The target is ribosome-binding factor A from Alphaproteobacteria: MKRNIKEPSSRQLKVGENLRKAISFLLQNHSFHNPIIDKSSILVSEVKISPDLSNASVYISTLGGLNNSQELIYALNNSFKPLKGPLTRELKLRRAPNLTFMLDDSFERQVYIDNLIENAKK

The starting antibody Fv, numbered sequentially along each chain, is: VH: QVQLQQSGAELARPGASVKLSCKASGYTFTRYEMNWVKQRTGQGLEWIGEIQPFFGIIYYNEKFKGKATLTADKSSSTAYMQLSSLTSEDSAVYFCTRPGELERRPRGGFGYWGQGTLVTVSA VL: QAVVTQESALTTSPGETVTLTCRSSTGAVTDGNFANWVQEKPDHLFTGLIGGTNKRLPGVPARFSGSLIGDKAALTITGAQTEDEAIYFCALQLGDDWVFGGGTKLTVL

Co-folded model of the target and the binder:
């Protein structure tokens, strides 16, 4: 039975938060053997999961900005494809959701904040 | 204190298998990869592979695929390496080693080392 | 196949500054290769010194520093001490692999 799209179910919220924590853990504690990812300071803002738990949108931001944001997103999407199985097993999910990485809507605000930090070093 | 305590020396015949262990203490085991490194007399160091213990994600040096099998047991904070189909070329000291602490995040590496396990394959 | 090359041996004196280098056959060494420096003392006593090109590990003396010089990773010992006599390995992340150099034997006379 499908749930109302406007209000996520309790299971959607729990799976989304568990995914956010697990993905954040990997980004902080795992070498992806990919310099674009491994040199970046990546924050996971939110994970939105579909009502049927089959698709997850992973919203990220970076400190200091990244001129090649499309390249980073491509690298993340590729690097996490083989990790769906391990993530599914650790989170005890029946089946792995498809992960799609996206830039956070507040990216411009992030750049503005970073510029304020740099100017304060005077 | 980070400590990596490795299992004792192994004496094996050609064709056998051995399983080496590396018990970690003094840190959160699942937060860092565990690397394995081979040292033969006169050959320097060879990276065998690494395992991320939380998810069981493994990278192998191509030269050791089929020779080495890495596993980890989160409940005992112990990493394992099994060496199969032993030959005299496998006689070496084997080390487990973990990355050092970096300000932003671990990036892999060889910061803390176990004491090594001698494996001798007698012909 | 990638090769990481180090000086085979260097000699220095107490108080002198010595620099060890680490070169990759695949091209210039960058921060994306995450250079590591490891010290080996007698009886297989290994100690990590530097990771991520220039990040000194906790407890490592300040006389050890890591950098990039030209196309190479470098370990500099400023004010070498007799206890620094050891073999020094570098390791570079090249693709999916870590590759160790052959090691530099540093003699302090």
């Amino acid at each position: 039975m499908k749930r109302n799209i406007k209000e996520p179910s309790s299971r959607q919220l729990k799976v989304g938060e568990n995914l956010r924590k697990a993905i954040s853990f990997l980004l902080q504690n795992h070498s992806f053997h990919n310099p674009i990812i491994d040199k970046s300071s990546i924050l996971v803002s939110e994970v939105k999961i579909s009502p049927d738990l089959s698709n997850a949108s992973v919203y990220i931001s970076t400190l200091g900005g990244l001129n090649n944001s499309q390249e980073l997103i491509y690298a993340l999407n590729n690097s996490f494809k083989p990790l769906k199985g391990p993530l599914t097993r650790e989170l005890k999910l029946r089946r792995a959701p498809n992960l799609t990485f996206m830039l956070d809507d507040s990216f411009e605000r992030q750049v503005y904040i970073d510029n304020l930090i740099e100017n304060a070093k005077k | 204190q980070v400590q990596l305590q490795q299992s004792g020396a192994e004496l094996a015949r050609p064709g056998a298998s051995v399983k080496l262990s590396c018990k970690a203490s003094g840190y959160t085991f699942t937060r860092y990869e565990m690397n394995w490194v081979k040292q033969r007399t006169g050959q320097g160091l060879e990276w065998i592979g690494e395992i991320q213990p939380f998810f069981g994600i493994i990278y192998y040096n191509e030269k050791f695929k089929g020779k080495a099998t890495l596993t980890a047991d989160k409940s005992s904070s112990t990493a394992y390496m099994q060496l199969s189909s032993l030959t005299s070329e496998d006689s070496a000291v084997y080390f487990c080693t973990r990355p050092g602490e970096l300000e932003r995040r671990p990036r892999g590496g060889f910061g803390y080392w176990g004491q090594g396990t001698l494996v001798t394959v007698s012909a | 196949q990638a090769v990481v090359t180090q000086e085979s041996a260097l000699t220095t004196s107490p108080g002198e500054t010595v620099t060890l280098t680490c070169r990759s056959s695949t091209g210039a060494v960058t921060d994306g290769n995450f250079a590591n420096w490891v010290q080996e003392k007698p009886d297989h006593l290994f100690t990590g010194l530097i990771g991520g090109t220039n990040k000194r590990l906790p407890g490592v003396p300040a006389r050890f520093s890591g950098s990039l010089i030209g196309d190479k990773a470098a370990l500099t010992i400023t004010g070498a001490q007799t206890e620094d006599e050891a073999i020094y390995f570098c390791a570079l992340q090249l693709g999916d692999d870590w590759v160790f150099g052959g090691g530099t034997k540093l003699t302090v006379l």

Every structure and outcome here is a computed prediction, and none rests on a measurement.

Problem: Heavy Phe55 lies against the target's helical residues Ala22, Phe25, Leu26, Pro86, Leu87 and Glu90. Heavy Arg105 hydrogen-bonds to the backbone of target Leu27 and touches Gln28 and Asp38. What does heavy F55K + R105S do?

Solution: The variant is predicted to bind worse than the starting design. No reliable binding arrangement emerges. A charge in a largely hydrophobic patch and a serine with little reach are both plausible causes.

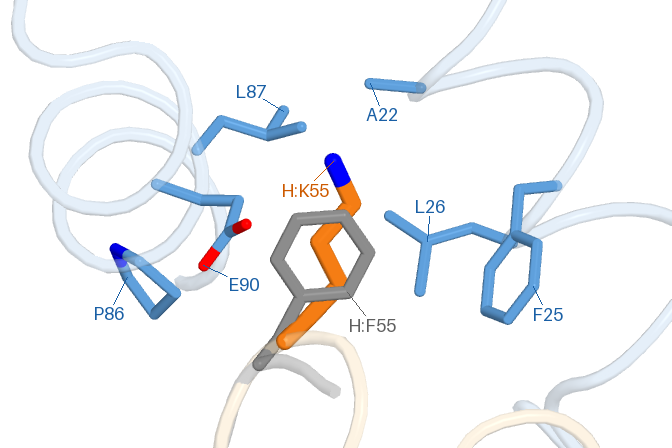
Heavy F55K, overlaid on the earlier pose near target Phe25, Leu26 and Leu87, with the old side chain gray, the new one orange and target residues blue. These views use one predicted model apiece and draw its polar contacts as dashes; the description keeps to bonds found in a majority of the models.

Problem: Heavy Arg31 hydrogen-bonds to target Asn29, while light Gln93 hydrogen-bonds to target Ser31 and touches His33. How does heavy R31I + light Q93F fare?

Solution: It is predicted to bind worse, and its placement is uncertain. Neither new side chain can form the old hydrogen bonds, which may explain the loss.

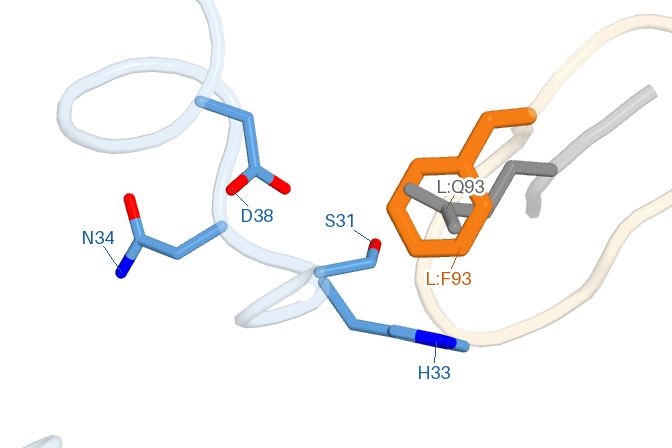
Light Q93F beside target Ser31, His33, Asn34 and Asp38.

Problem: Heavy Gln52 rests against target His30, and heavy Pro106 against target Asn29. What follows from heavy Q52L + P106L?

Solution: Worse binding is predicted, with no trustworthy pose to inspect. Leucine may suit these polar neighbours poorly, or removing proline may loosen CDR-H3.

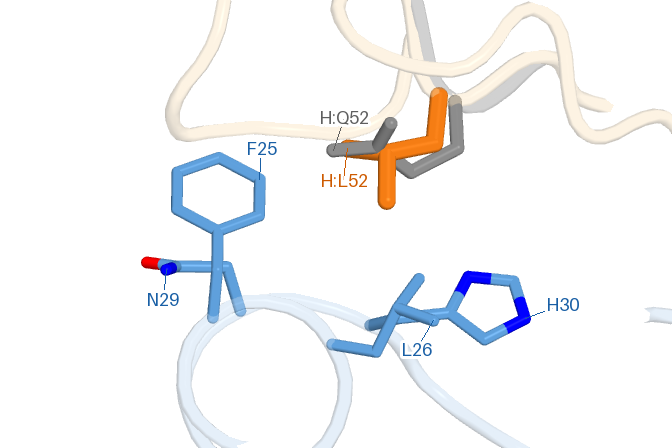
Heavy Q52L with target Phe25, Leu26, Asn29 and His30.

Problem: Heavy Tyr59 contacts target His30 and His33 and hydrogen-bonds to the backbone of Phe32. What happens when heavy Y59F removes its hydroxyl?

Solution: Predicted binding is about the same, so the starting design remains the current lead. The new ring touches target His30, Phe32 and His33, suggesting that the hydrogen bond is dispensable.

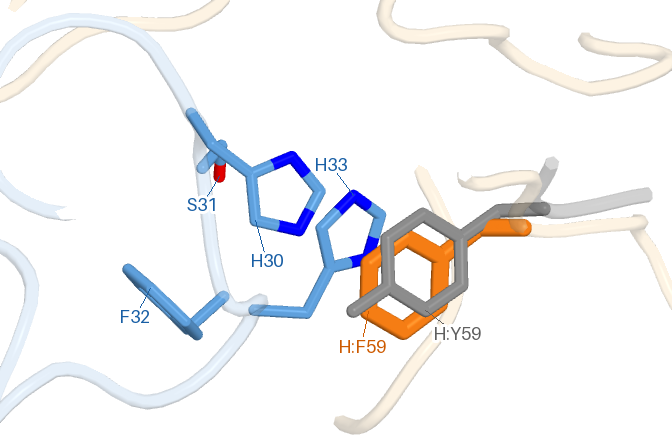
Heavy Y59F alongside target His30, Phe32 and His33.

Problem: Heavy Ile57 touches target Leu26, His30 and Leu83. What is the effect of heavy I57S?

Solution: This variant is predicted to bind worse and cannot be placed reliably. Small, polar serine probably fails to cover the two target leucines as isoleucine does.

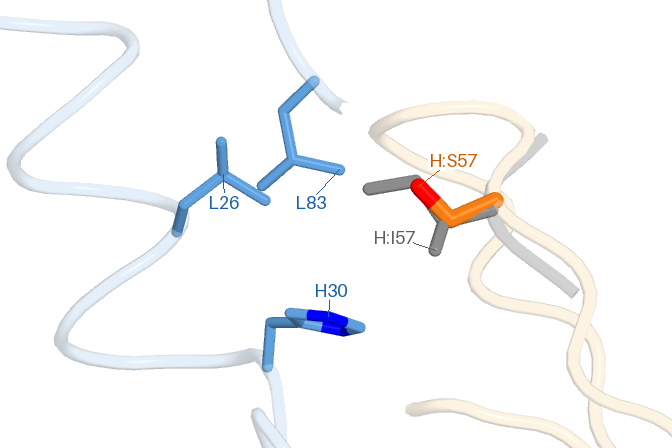
Heavy I57S, overlaid on the earlier pose, with target Leu26, His30 and Leu83.

Problem: Heavy Phe55 meets the target's helical patch, and heavy Tyr59 its loop from His30 to His33. What if heavy F55Y + Y59F exchanges the two side chains?

Solution: The pair is predicted to bind worse, leaving the pose unresolved. Since heavy Y59F alone changes little, suspicion falls on the added hydroxyl at heavy 55, or on the combination.

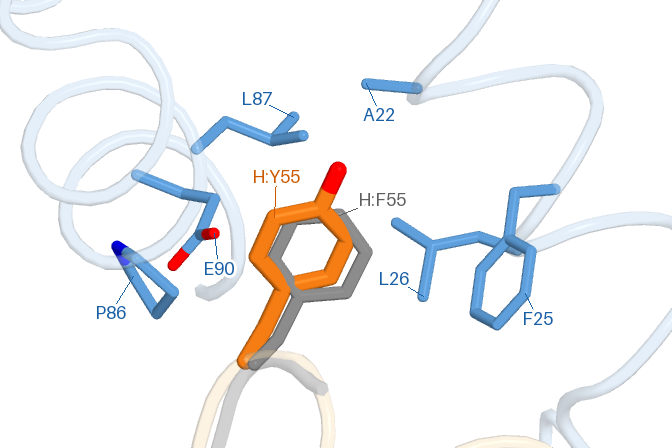
Heavy F55Y among target Phe25, Leu26, Pro86 and Leu87.

Problem: Light Phe34 leans on target Asp38 and Lys39, and light Gln93 engages target Ser31 and His33. Where does light F34L + Q93F take the design?

Solution: It is predicted to bind worse, without a dependable model of the contacts. Both variants containing light Q93F lose ground, hinting that a bulky ring fits poorly there, although neither isolates that mutation.

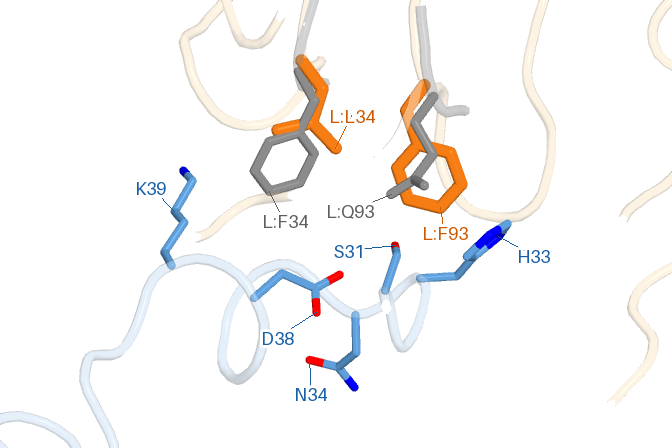
Light F34L + Q93F with target Ser31, His33, Asp38 and Lys39.

Problem: Heavy Arg105 reaches target Leu27, Gln28 and Asp38, whereas light Asp97 only grazes target His33. What comes of heavy R105Q + light D97W?

Solution: Binding is predicted to stay roughly level, and neither mutation is kept. Heavy Gln105 has no lasting contact, and light Trp97 still only brushes target His33. The arginine's contacts may be worth little, unless the tryptophan offsets their loss.

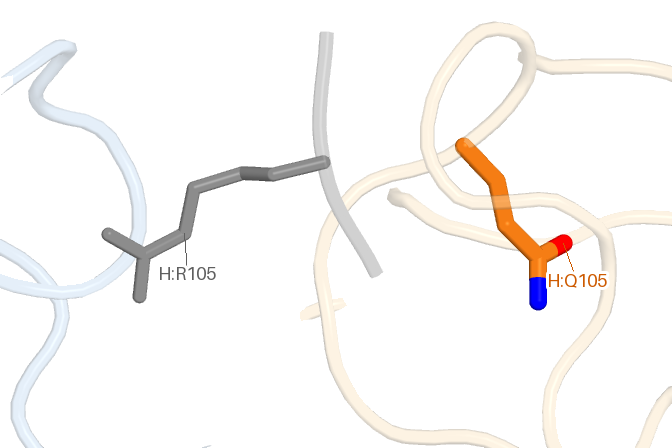
Heavy R105Q, with the old binder overlaid on the new pose and no target residue near enough to draw.

Problem: Heavy Arg105 bonds to the backbone of target Leu27, and light Gly32 scarcely reaches target Pro35 and Lys39. What about heavy R105K + light G32N?

Solution: This variant is predicted to bind far better and becomes the current lead. Heavy Lys105 preserves the arginine's contacts, while light Asn32 settles against target Pro35 and hydrogen-bonds to Lys39. An amide reaching where glycine cannot is a likely contributor, but the pairing prevents crediting either mutation alone.

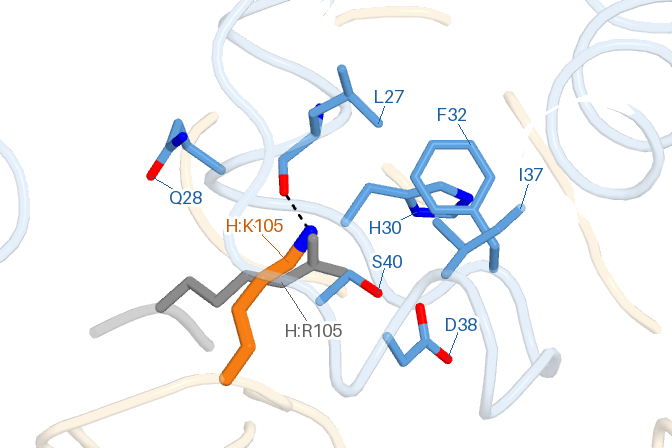
Heavy R105K near target Leu27, Gln28 and Asp38.

Problem: In the current lead, heavy Phe55 still touches target Ala22, Phe25, Leu26, Pro86, Leu87 and Glu90. What does heavy F55Y do by itself?

Solution: Predicted binding hardly changes, and phenylalanine stays. Tyrosine keeps these contacts except Glu90 and adds a hydrogen bond from its backbone to target Arg89. Nearby, heavy Gln52 gains target Leu26, while heavy Phe54 loses target Glu90 and heavy Ile57 loses target Pro86. These changes may cancel, and the hydroxyl appears tolerable in this background.

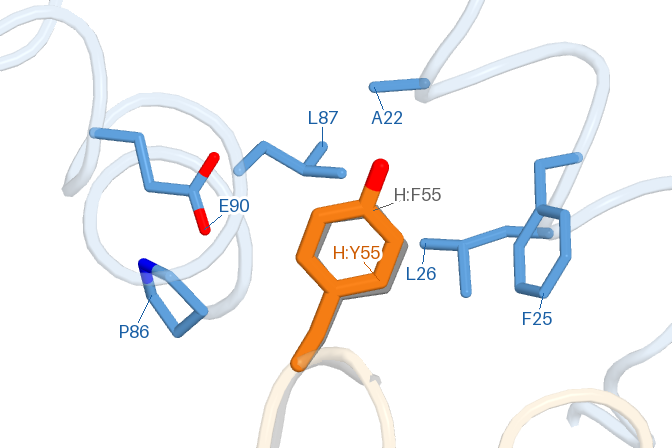
Heavy F55Y facing target Ala22, Phe25, Leu87 and Glu90.

Problem: Heavy Tyr59 now touches target His30, Phe32 and His33 without its hydrogen bond, and heavy Arg107 has no consistent partner. How does heavy Y59F + R107K compare?

Solution: Better binding is predicted, and both mutations enter the current lead. Heavy Phe59 keeps the same neighbours, and heavy Lys107 merely skims target Gln28 and Ser31. The contacts do not explain the gain.

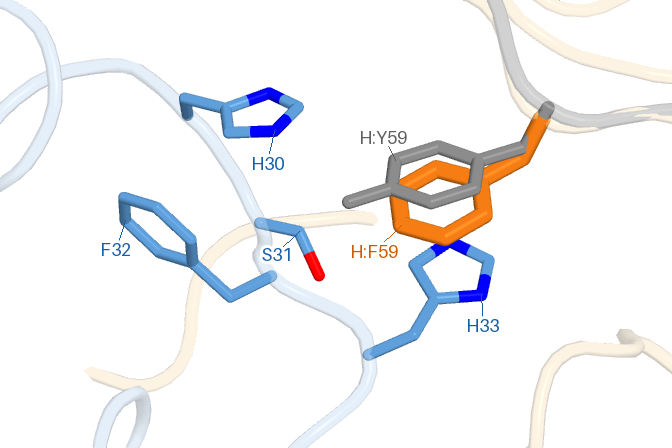
Heavy Y59F next to target His30, Ser31, Phe32 and His33.

Problem: Heavy Glu33 touches target His30 and Ser31 and hydrogen-bonds to the latter's backbone. What happens when heavy E33D shortens it?

Solution: The variant is predicted to bind better and takes over as the current lead. Heavy Asp33 retains the backbone bond and adds a hydrogen bond to target His30. Heavy Gln52 also gains target Leu26, while heavy Ile57 loses target His30. The shorter side chain probably positions its carboxylate better for the histidine.

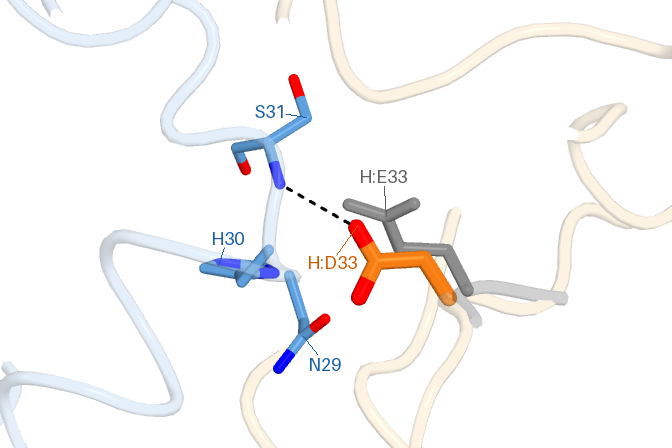
Heavy E33D with target Asn29, His30 and Ser31.

Problem: Heavy Ile57 now covers target Leu26, Leu83 and Pro86, and heavy Phe59 meets target His30, Phe32 and His33. What results from heavy I57S + F59Y?

Solution: It is predicted to bind far worse. The pose shifts, heavy Ser57 holds no stable contact, and heavy Tyr59 keeps only target His33. Heavy Trp47 and Glu50 stop resting against that histidine. The hydrogen bond to the backbone of target Ser31 passes from heavy Asp33 to heavy Gln52, and heavy Arg31 picks up target Phe25 and His30. Lost hydrophobic contact at heavy 57 is a likely cause, since I57S also hurts alone.

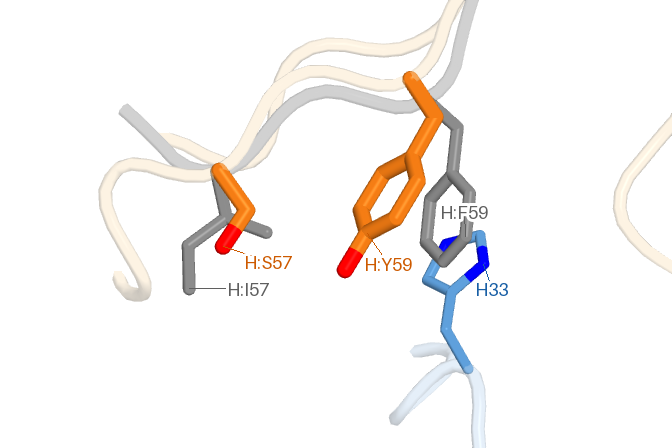
Heavy I57S + F59Y near target His33, with the old binder overlaid on the new pose.

Problem: Heavy Phe59 spans target His30, Phe32 and His33. What changes when heavy F59L replaces the ring?

Solution: Predicted binding is much the same, and the current lead stands. Leucine touches only target His33, so the ring's wider contacts appear not to be essential.

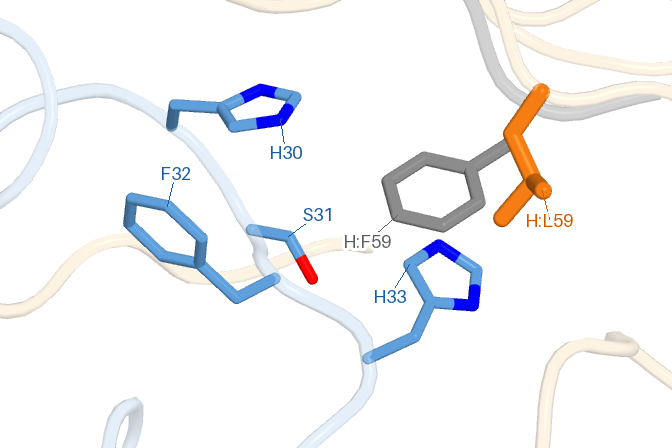
Heavy F59L beside target His30, Phe32 and His33.

Problem: Heavy Ile57 contacts target Leu26, Leu83 and Pro86, while heavy Phe59 lies along target His30, Phe32 and His33. How does heavy I57L + F59W turn out?

Solution: Far worse binding is predicted, and the pair is dropped. Heavy Leu57 keeps its partners and adds target His30, which heavy Trp59 gives up while retaining the other two. So small an exchange does not explain so large a loss. Tryptophan's bulk or leucine's different branching may strain the fit.

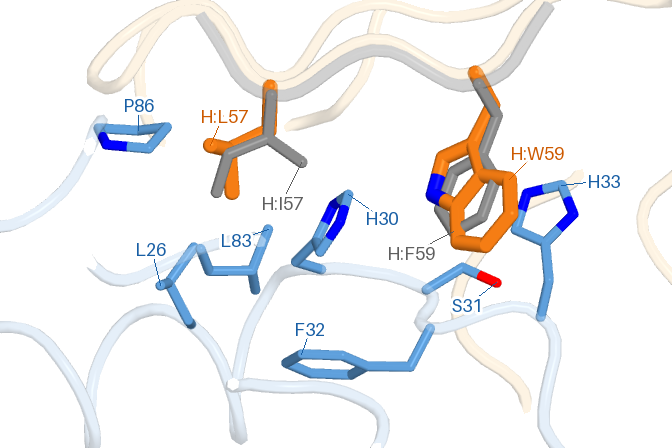
Heavy I57L + F59W with target Leu26, His30, Phe32, His33 and Leu83.

The best design overall carries heavy E33D + Y59F + R105K + R107K and light G32N, and is predicted to bind far better than the start: VH: QVQLQQSGAELARPGASVKLSCKASGYTFTRYDMNWVKQRTGQGLEWIGEIQPFFGIIFYNEKFKGKATLTADKSSSTAYMQLSSLTSEDSAVYFCTRPGELERKPKGGFGYWGQGTLVTVSA VL: QAVVTQESALTTSPGETVTLTCRSSTGAVTDNNFANWVQEKPDHLFTGLIGGTNKRLPGVPARFSGSLIGDKAALTITGAQTEDEAIYFCALQLGDDWVFGGGTKLTVL

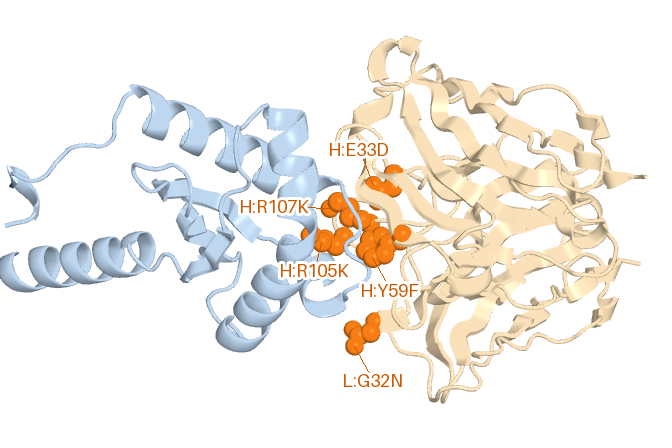
The whole final complex, with the target pale blue, the binder pale orange and side chains that differ from the start as orange spheres.

Against the target's helical patch around Phe25, Leu26, Leu83 and Leu87, the predictions favor an aromatic ring at heavy 55 and isoleucine at heavy 57. Heavy Lys74 adds a salt bridge to target Glu90, though no variant tests it.

Along the target's loop, they favor aspartate at heavy 33, bonded to target His30 and Ser31, and a moderately sized hydrophobic residue, phenylalanine or leucine, at heavy 59. Heavy Trp47 and Glu50 and light Gln93 and Asp96 surround target His33.

Near target Pro35 and Lys39, the favored design has a hydrogen-bonding asparagine at light 32 beside light Phe34. That asparagine and the lysines at heavy 105 and 107 are supported only as members of pairs. In the final model, heavy Lys107 touches target Gln28, His30 and Ser31, while heavy Lys105 is no longer among the main contacts.

The predictions argue most clearly against serine at heavy 57. On the weaker evidence of paired mutations, they also discourage lysine at heavy 55, heavy I57L + F59W, and hydrophobic replacements for heavy Arg31, heavy Gln52 and light Gln93.